# Shaping a minibinder against RsfS

Our target was the ribosomal silencing factor RsfS from Fokinia.

Target sequence: MQNMYDVVCKPSIERLRQAKAYDICCYAIKDSIIAEYVIIAECTSTRHAISTANDILEYLKILGISSAMVEGIRSGEWILLDIGTVIMHIFTKESREYYSLEEFMTNSGAIIMQGEV

Starting minibinder: MKILEIATPEELKELAEFIKQLYEIKKQPKTPETEKREQELLFKLKRKGKDIFRKAGVSPDFYFWLIMYLESLVKYEQ

Predicted starting complex, target first:
């Protein structure tokens, strides 16, 4: 694998867009052991977030990643998909505002790679 | 940060130790052996982090937040 941004992040962002998720952002985290890239996306409802997460999981299987770790999918308020070097967070609007994860990441030195406001 | 109040000092020390070991592995050449060890340690780190929050009855997604916070501290201590 040459570049996780091009191989995983860009296609995943396109799949998120196709699923009608919005405000999709990708961040790079320098020298991180937990993730090289973090994708954050917003959905209109918990049902929408769950459906979107499942679509991404199917896509990850096509990429050969069938053992992705998943958290929060039953509630759908904050879903985390962990594929090792890329971590994807899918939020409802209320949860995204409440947890303010992006503010925390940028204050910790994460650099935005691609933003869709 | 209230998420730090959920983990005990002993749990925080254990997570920080995993993080330190992972940074040591990242200094080594990437071989199949070092990559396997890295993945094993990452799995343990993430599982431990998630279990802390599961026990407390809150979202295990907070493991990401906690580990990001701890890794920033480990970097500055080195």
């Amino acid at each position: 694998m040459q570049n996780m941004y091009d191989v995983v992040c860009k296609p995943s962002i396109e799949r998120l867009r196709q699923a009608k998720a919005y405000d999709i952002c990708c961040y790079a985290i320098k020298d991180s052991i937990i993730a090289e890239y973090v994708i954050i996306a917003e959905c209109t409802s918990t049902r929408h977030a769950i459906s979107t997460a499942n679509d991404i999981l199917e896509y990850l299987k096509i990429l050969g990643i069938s053992s992705a770790m998943v958290e929060g999918i039953r509630s759908g308020e904050w879903i985390l998909l962990d594929i090792g070097t890329v971590i994807m967070h899918i939020f409802t609007k209320e949860s995204r505002e409440y947890y303010s994860l992006e503010e925390f990441m940028t204050n910790s030195g994460a650099i935005i790679m691609q933003g869709e406001v | 940060m209230k998420i730090l109040e959920i983990a005990t000092p002993e749990e925080l020390k254990e997570l920080a130790e995993f993080i330190k070991q992972l940074y040591e592995i990242k200094k080594q050449p990437k071989t199949p052996e070092t990559e396997k060890r890295e993945q094993e340690l990452l799995f343990k780190l993430k599982r431990k982090g998630k279990d802390i929050f599961r026990k407390a009855g809150v979202s295990p997604d907070f493991y990401f937040w906690l580990i990001m916070y701890l890794e920033s501290l480990v970097k500055y201590e080195q």

Every structure here came from a model, and every effect on binding was predicted from those structures, not measured.

## The binder's third helix and its neighbours

We begin with two mutations in the binder's third helix, Phe62Tyr and Met68Asn, which together underperformed the starting design in silico by a wide margin. Phe62 had rested against the target's Trp78 and Tyr99, and Met68 had lain among its Ile29, Ile34, Phe104 and Met105. The variant could not be placed reliably on the target. A short polar amide seems a poor substitute for methionine in such oily surroundings, but we cannot separate that from the hydroxyl added at position 62.

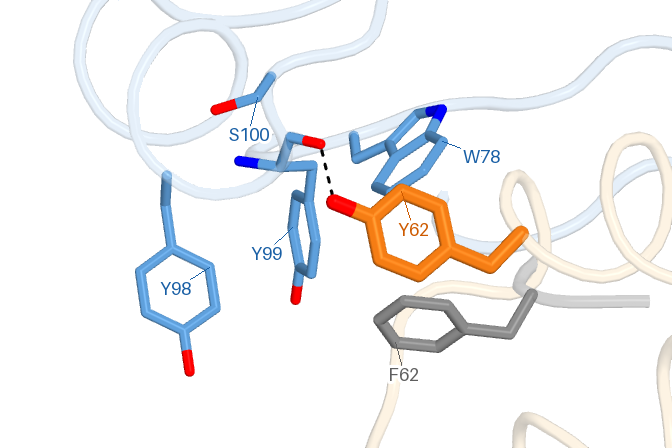
Phe62Tyr is shown near target Trp78 and Tyr99, with the old side chain gray, the new one orange and the target's residues blue. Dashes in these pictures mark polar contacts in a single prediction; the text follows the consensus of the predictions, so the two can differ.

The next variant paired Lys26Arg with Phe64Leu, and it too underperformed heavily. Lys26, in the first helix, had touched target Ile33. Phe64 had been surrounded by the target's Ile34, Val38, Ile87, His89, Leu101 and Met105. No dependable binding geometry emerged. Leucine is hydrophobic, but it may be too small to fill the space of that ring, and the bulkier arginine may also have contributed.

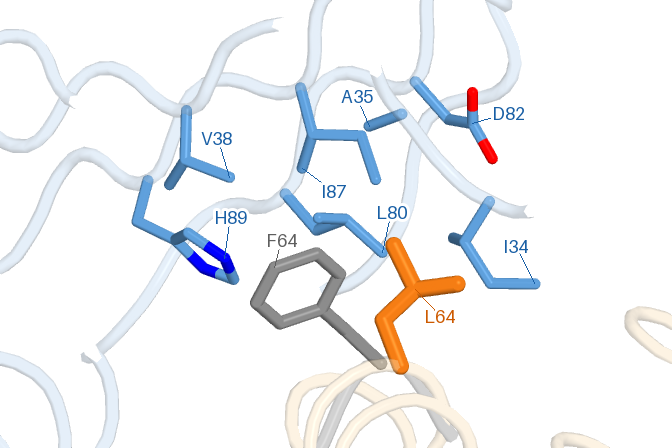
Phe64Leu is shown among target residues including Ile34, Val38, Ile87 and His89.

Glu71Asp, a single mutation in the third helix, underperformed in silico. The binder's glutamate had leaned on target Ser32 and Ile33, hydrogen bonding to the serine and to the isoleucine's backbone. Aspartate kept the serine bond, lost the backbone bond and lay against target Ile34 instead. Among other shifts, binder Ile19 left target Ile33, and binder Tyr23 lost its hydrogen bond to the backbone of target Asp31. The charge had not changed, so the likely problem was shorter reach.

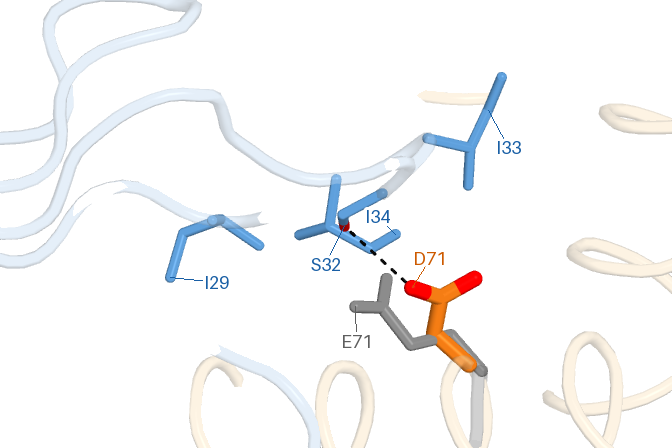
Glu71Asp is shown beside target Ser32, Ile33 and Ile34.

In the second helix, Leu45Tyr underperformed by a large margin. The leucine had only grazed target Ile33, yet with tyrosine the model found no convincing complex. So faint a contact does not explain the loss. Perhaps the larger ring disturbed the way the binder's own helices fitted together.

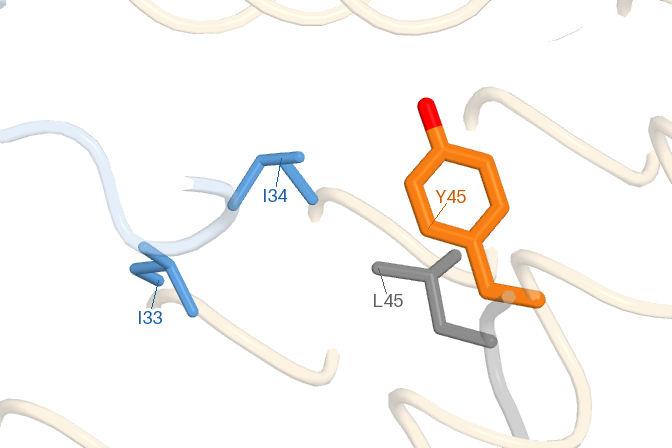
Leu45Tyr is shown with target Ile33 and Ile34.

## The surface around target Trp78 and Tyr99

What about Asp61Trp? It strongly underperformed in silico. This third-helix aspartate had touched the target's Glu71, Trp78 and Leu80, putting like charges close together, so you might have expected its removal to help. Tryptophan, however, lay against target Trp78, Tyr99 and Leu101. Meanwhile binder Phe62 lost target Trp78, and binder Tyr63 and Phe64 lost target Ile34. My reading is that the bulky ring found contacts at its neighbours' expense.

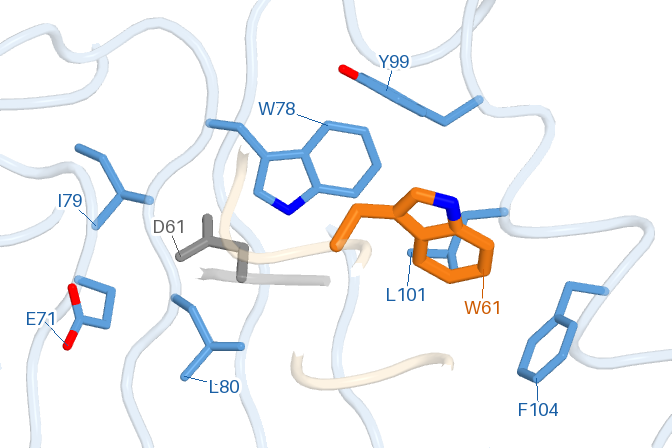
Asp61Trp is shown with target Glu71, Trp78, Leu80, Tyr99 and Leu101.

One helical turn along, Trp65Met outperformed the starting design in silico and was carried forward as the working design. Tryptophan had touched the target's Tyr99, Leu101 and Phe104, and methionine kept Leu101 and Phe104. Notice that predicted binding improved although a contact disappeared, so the contacts alone do not explain it. A slender, flexible hydrophobic chain may simply settle against this helical surface more easily than a rigid indole.

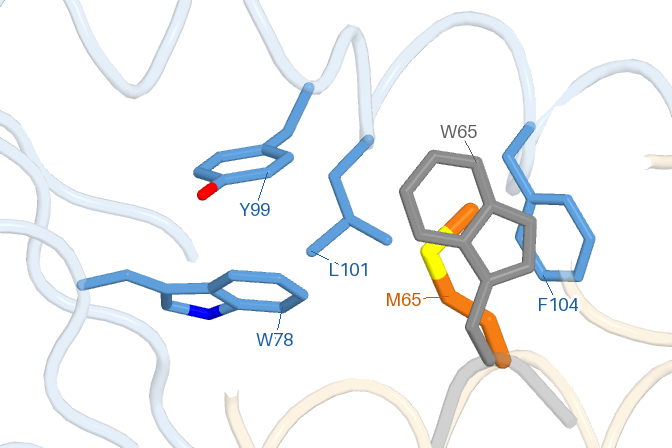
Trp65Met is shown with target Trp78, Tyr99, Leu101 and Phe104.

## The target loop around Ile33

With Met65 in place, Leu45Ile performed about level with the working design and was not kept. Isoleucine, like leucine, only brushed target Ile33. Binder Leu42 and Ile67 picked up contacts with that residue, and binder Phe43 with target Met69, while binder Tyr23 lost its backbone hydrogen bond and Lys26 left the loop. Those shifts may have cancelled out. Position 45 thus accepted an aliphatic side chain of the same size, where it had not accepted tyrosine.

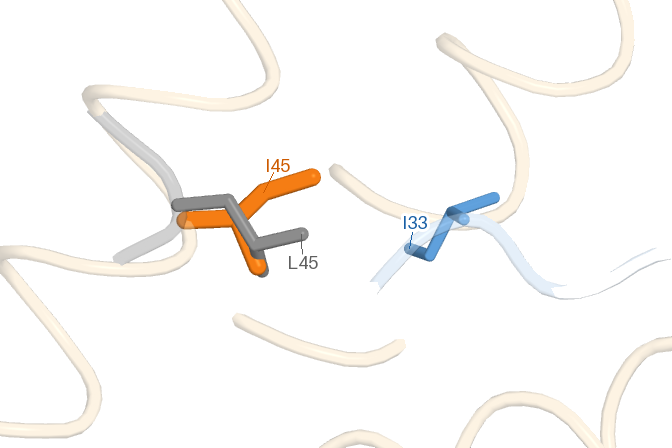
Leu45Ile is shown near target Ile33.

Over in the first helix, Leu22Phe underperformed in silico. Both side chains rested on target Ile33, but with phenylalanine present, binder Lys26 no longer reached it. The binder's Ile19, Leu22, Tyr23 and Lys26 had all gathered around that isoleucine, so the fit probably depended on shape as well as on hydrophobicity.

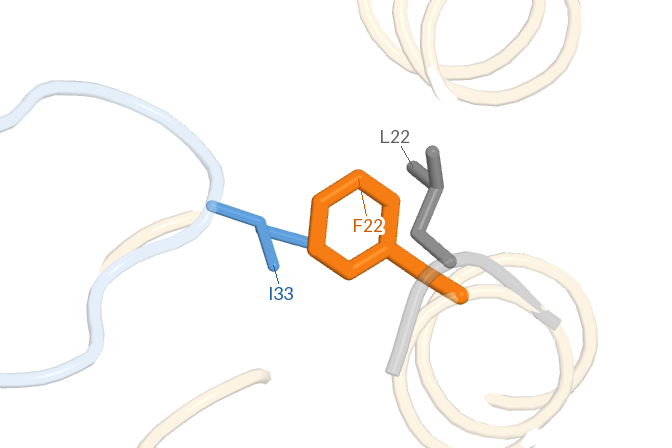
Leu22Phe is shown beside target Ile33.

Then came Phe62Asp with Glu71Leu, a variant that greatly underperformed the working design and had no trustworthy placement on the target. The first mutation put a charge where a ring had met target Trp78 and Tyr99. The second removed the binder carboxylate that, in the working design, hydrogen bonded to target Ser32 and the backbone of Ile33 and Ile34. Stripping water from an aspartate to set it against aromatic rings is costly, but either mutation could have been responsible.

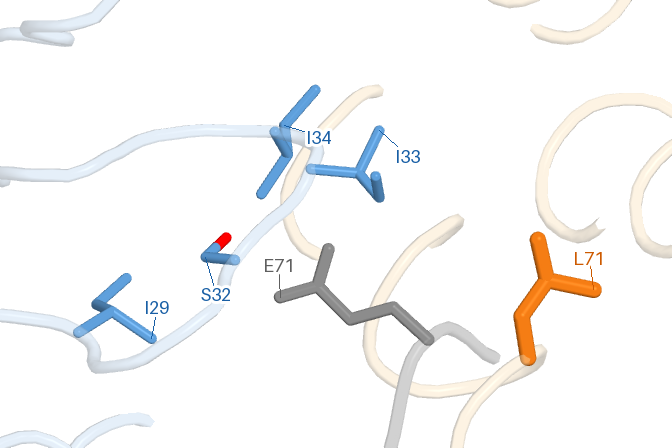
Glu71Leu is shown near target Ser32, Ile33 and Ile34, with the variant laid onto the earlier design's pose.

Tyr23Leu roughly matched the working design in silico and was left behind. Leucine preserved the contact with target Ile33 but could not hydrogen bond to the backbone of target Asp31. Binder Lys75 also lost its hold on target Lys30 and Asp31, and binder Met68 slipped off target Met105. That so little followed suggests that position 23 mainly supplied hydrophobic cover, and that its hydrogen bond was dispensable.

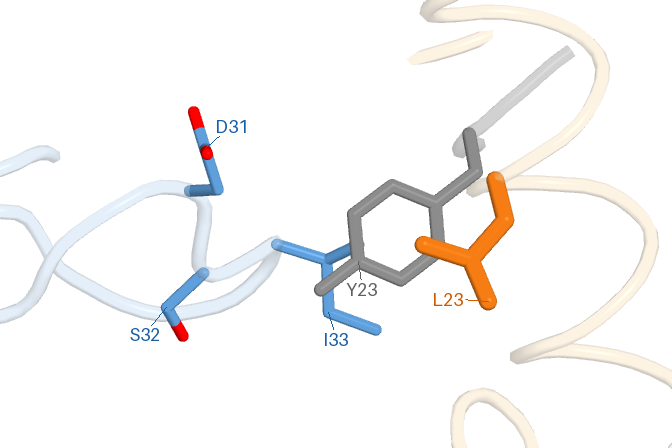
Tyr23Leu is shown with target Asp31, Ser32 and Ile33.

## The target's hydrophobic face and its edges

Combining Tyr69Glu and Glu71Ala gave a variant that underperformed in silico. In the third helix, Tyr69 had lain against target Phe104, which the new glutamate hardly reached. Alanine at binder position 71 touched target Ile33 but offered none of the earlier side-chain hydrogen bonds. Binder Met1 also lost target Phe104, and binder Met68 lost target Met105. Contacts thinned at both the loop and the target's helix, so we cannot assign the decline to either mutation alone.

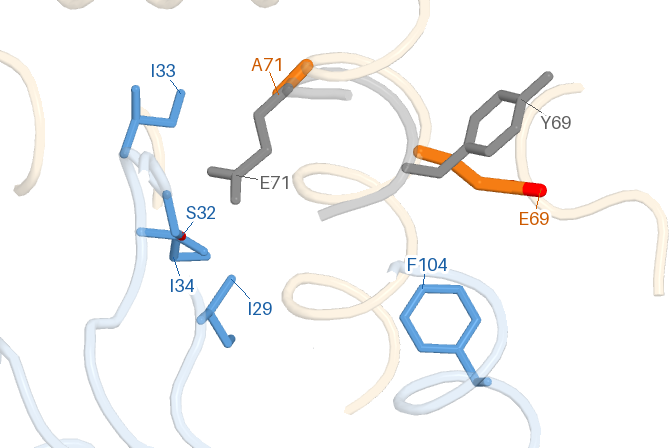
Tyr69Glu and Glu71Ala are shown with target Ser32, Ile33, Ile34 and Phe104.

Phe64Gln together with Met68Asn underperformed severely, and the model could not settle on a bound arrangement. Phe64 had sat among the target's Ile34, Val38, Ile87, His89, Leu101 and Met105, with Met68 alongside on target Ile29, Phe104 and Met105. Amides need hydrogen-bond partners when they leave water, and this largely nonpolar surface probably offered too few. That fits the earlier losses involving these positions, although neither was mutated alone.

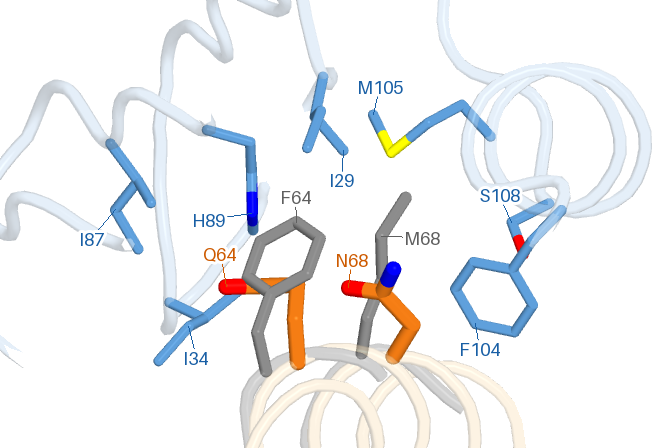
Phe64Gln and Met68Asn are shown near target Ile29, Ile34, Ile87 and Phe104, with the variant laid onto the earlier design's pose.

The variant carrying Leu22Val and Asp61Tyr underperformed the working design by a long way. Valine still touched target Ile33. Tyrosine met the target's Glu71, Gly72 and Trp78 and hydrogen bonded to the Trp78 backbone, but gave up Leu80. Although some contacts appeared along the binder's second helix, its Phe64 lost target Val38 and Met105. As with tryptophan, a large ring at 61 coincided with poorer seating of Phe64. That is suggestive, though the smaller valine may share the blame.

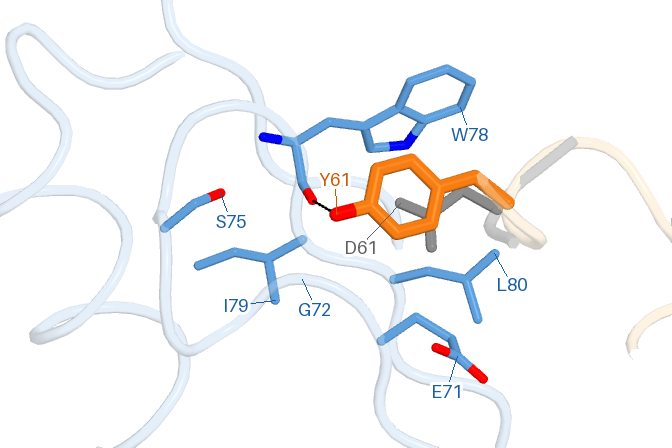
Asp61Tyr is shown with target Glu71, Gly72, Trp78 and Leu80.

Pro60Val with Phe62Leu, at the start of the third helix, outperformed the working design in silico, and both mutations were carried forward alongside Met65. Valine touched target Glu71 as proline had, and leucine took over phenylalanine's contacts with target Trp78 and Tyr99. Elsewhere, the salt bridge from binder Arg54 to target Glu71 disappeared, as did the hydrogen bond from binder Tyr63 to target Asp82 and the contact of binder Phe64 with target Met105.

Those changes do not account for a gain. Leucine may have fitted the aromatic pair more comfortably, or replacing proline may have let the end of the helix adjust. We can credit only the combination.

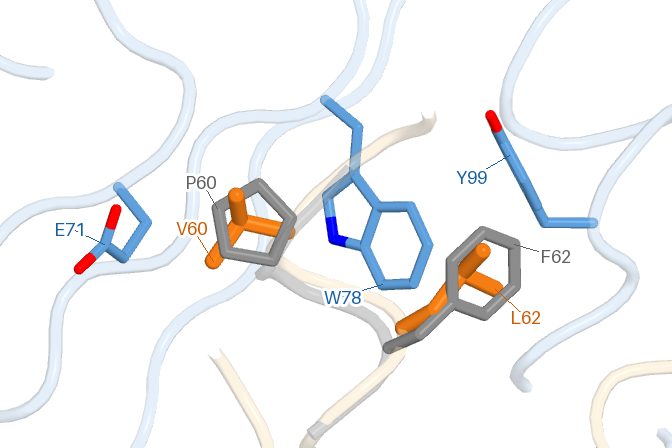
Pro60Val and Phe62Leu are shown with target Glu71, Trp78 and Tyr99.

## The Ile33 loop and the polar surroundings

On this new working design, Ile19Ala underperformed dramatically in silico. The first-helix isoleucine had rested on target Ile33, and cutting it back to a methyl group left no reliable model of the complex. This was a lone mutation, so the position clearly mattered to the prediction. Its bulk may have been needed to cover Ile33, to support the binder's own fold, or both.

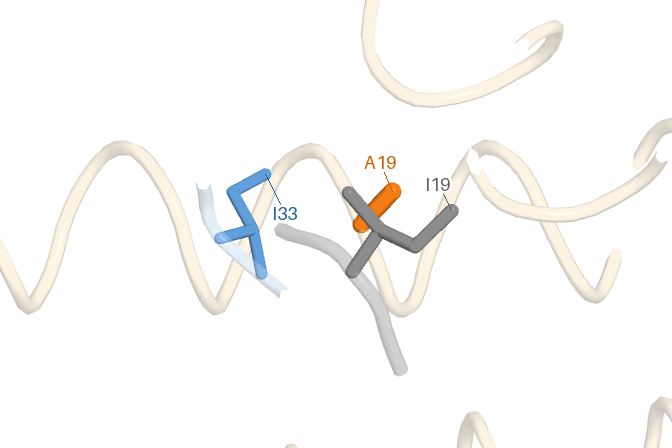
Ile19Ala is shown near target Ile33.

Leu22Arg plus Tyr63Phe also underperformed sharply, again without a credible bound structure. Leu22 had helped cover target Ile33, and Tyr63 had lain against target Ile34 and Leu80. Phenylalanine keeps the ring, and the tyrosine's hydrogen bond to target Asp82 was already absent from the working design. I would therefore suspect the charged arginine beside a hydrophobic residue, but this pair cannot establish that.

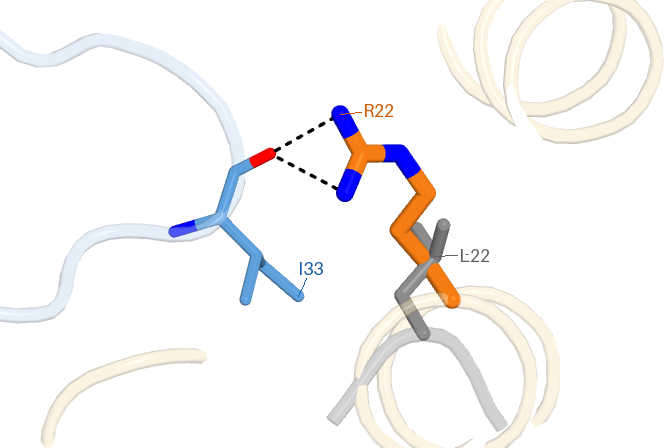
Leu22Arg is shown beside target Ile33.

Asp61Asn with Glu71Met came out about even with the working design in silico, and neither was adopted. Asparagine stayed on target Trp78 and Leu80 and added a hydrogen bond to the Trp78 backbone, while both it and binder Val60 lost touch with target Glu71. Methionine at binder position 71 gave up the glutamate's hydrogen bonds but stretched along target Ser32, Ile33 and Ile34, and binder Phe64 regained target Met105. A long nonpolar chain may be able to stand in for those bonds, although one mutation could also have masked the other's cost.

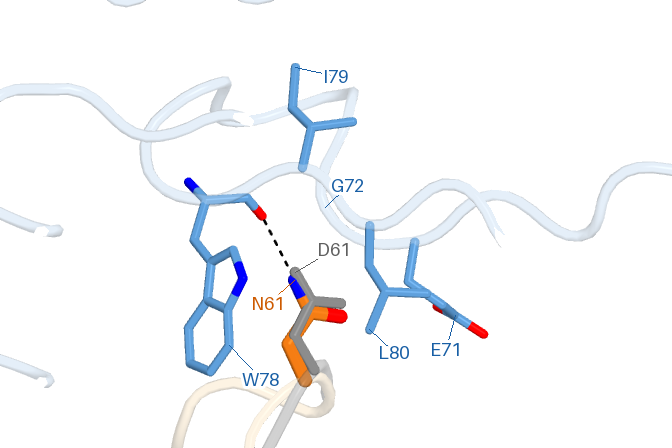
Asp61Asn is shown with target Glu71, Trp78 and Leu80.

Gln39Lys made no appreciable difference in silico, and the working design stayed as it was. Neither side chain at this second-helix position made a lasting contact with the target. Exchanging one long polar residue for another away from the interface would be expected to matter little.

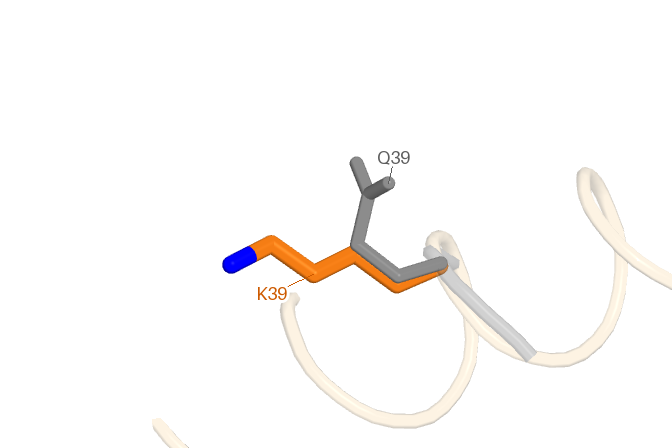
Gln39Lys is shown with no target residue close enough to be drawn.

## The interface as a whole

The best design overall carried Pro60Val, Phe62Leu and Trp65Met, all in the third helix. It outperformed the starting design in silico by a large margin, and its interface was predicted with confidence.

Final sequence: MKILEIATPEELKELAEFIKQLYEIKKQPKTPETEKREQELLFKLKRKGKDIFRKAGVSVDLYFMLIMYLESLVKYEQ

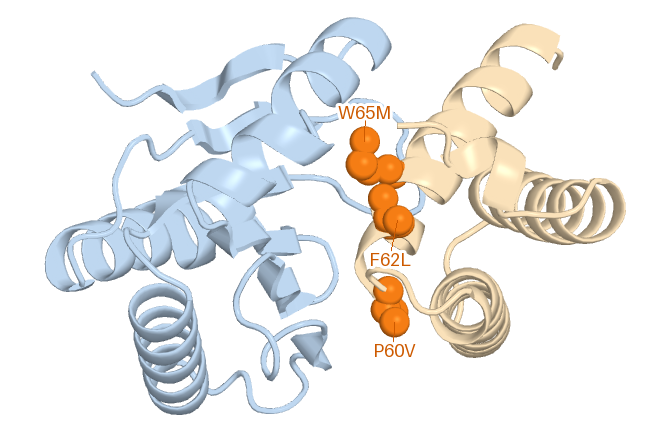
The whole final complex is shown with the target pale blue, the binder pale orange and the side chains from Pro60Val, Phe62Leu and Trp65Met as orange spheres.

So what did this target want from a binder? The predictions favored a hydrophobic face on the third helix. At its centre, Phe64 sat among the target's Ile34, Val38, Leu80, Ile87, His89 and Leu101, while Met68 covered target Ile29, Ile34 and Phe104, though the evidence for both came from paired mutations. Binder Tyr63, Ile67 and Tyr69 extended that face. Methionine was preferred to tryptophan at 65, and valine at 60 with leucine at 62 was favored as a pair.

The predictions also favored a close hydrophobic fit around target Ile33, with isoleucine at binder position 19, leucine at 22 and either tyrosine or leucine at 23. Binder position 71 seemed to need a side chain long enough to lie along that loop, either glutamate or possibly methionine. Position 61 did best when small and polar, as aspartate or possibly asparagine. At the edge, binder Lys46 and Lys50 formed modelled salt bridges with target Asp82 and Glu71, respectively, though their value went untested.

The changes to avoid, as far as these predictions went, were large rings at binder positions 22, 45 and 61, shortened side chains at 19 and 71 and, on the weaker evidence of paired mutations, charges or amides in place of the hydrophobic residues at 22, 62, 64, 68 and 69.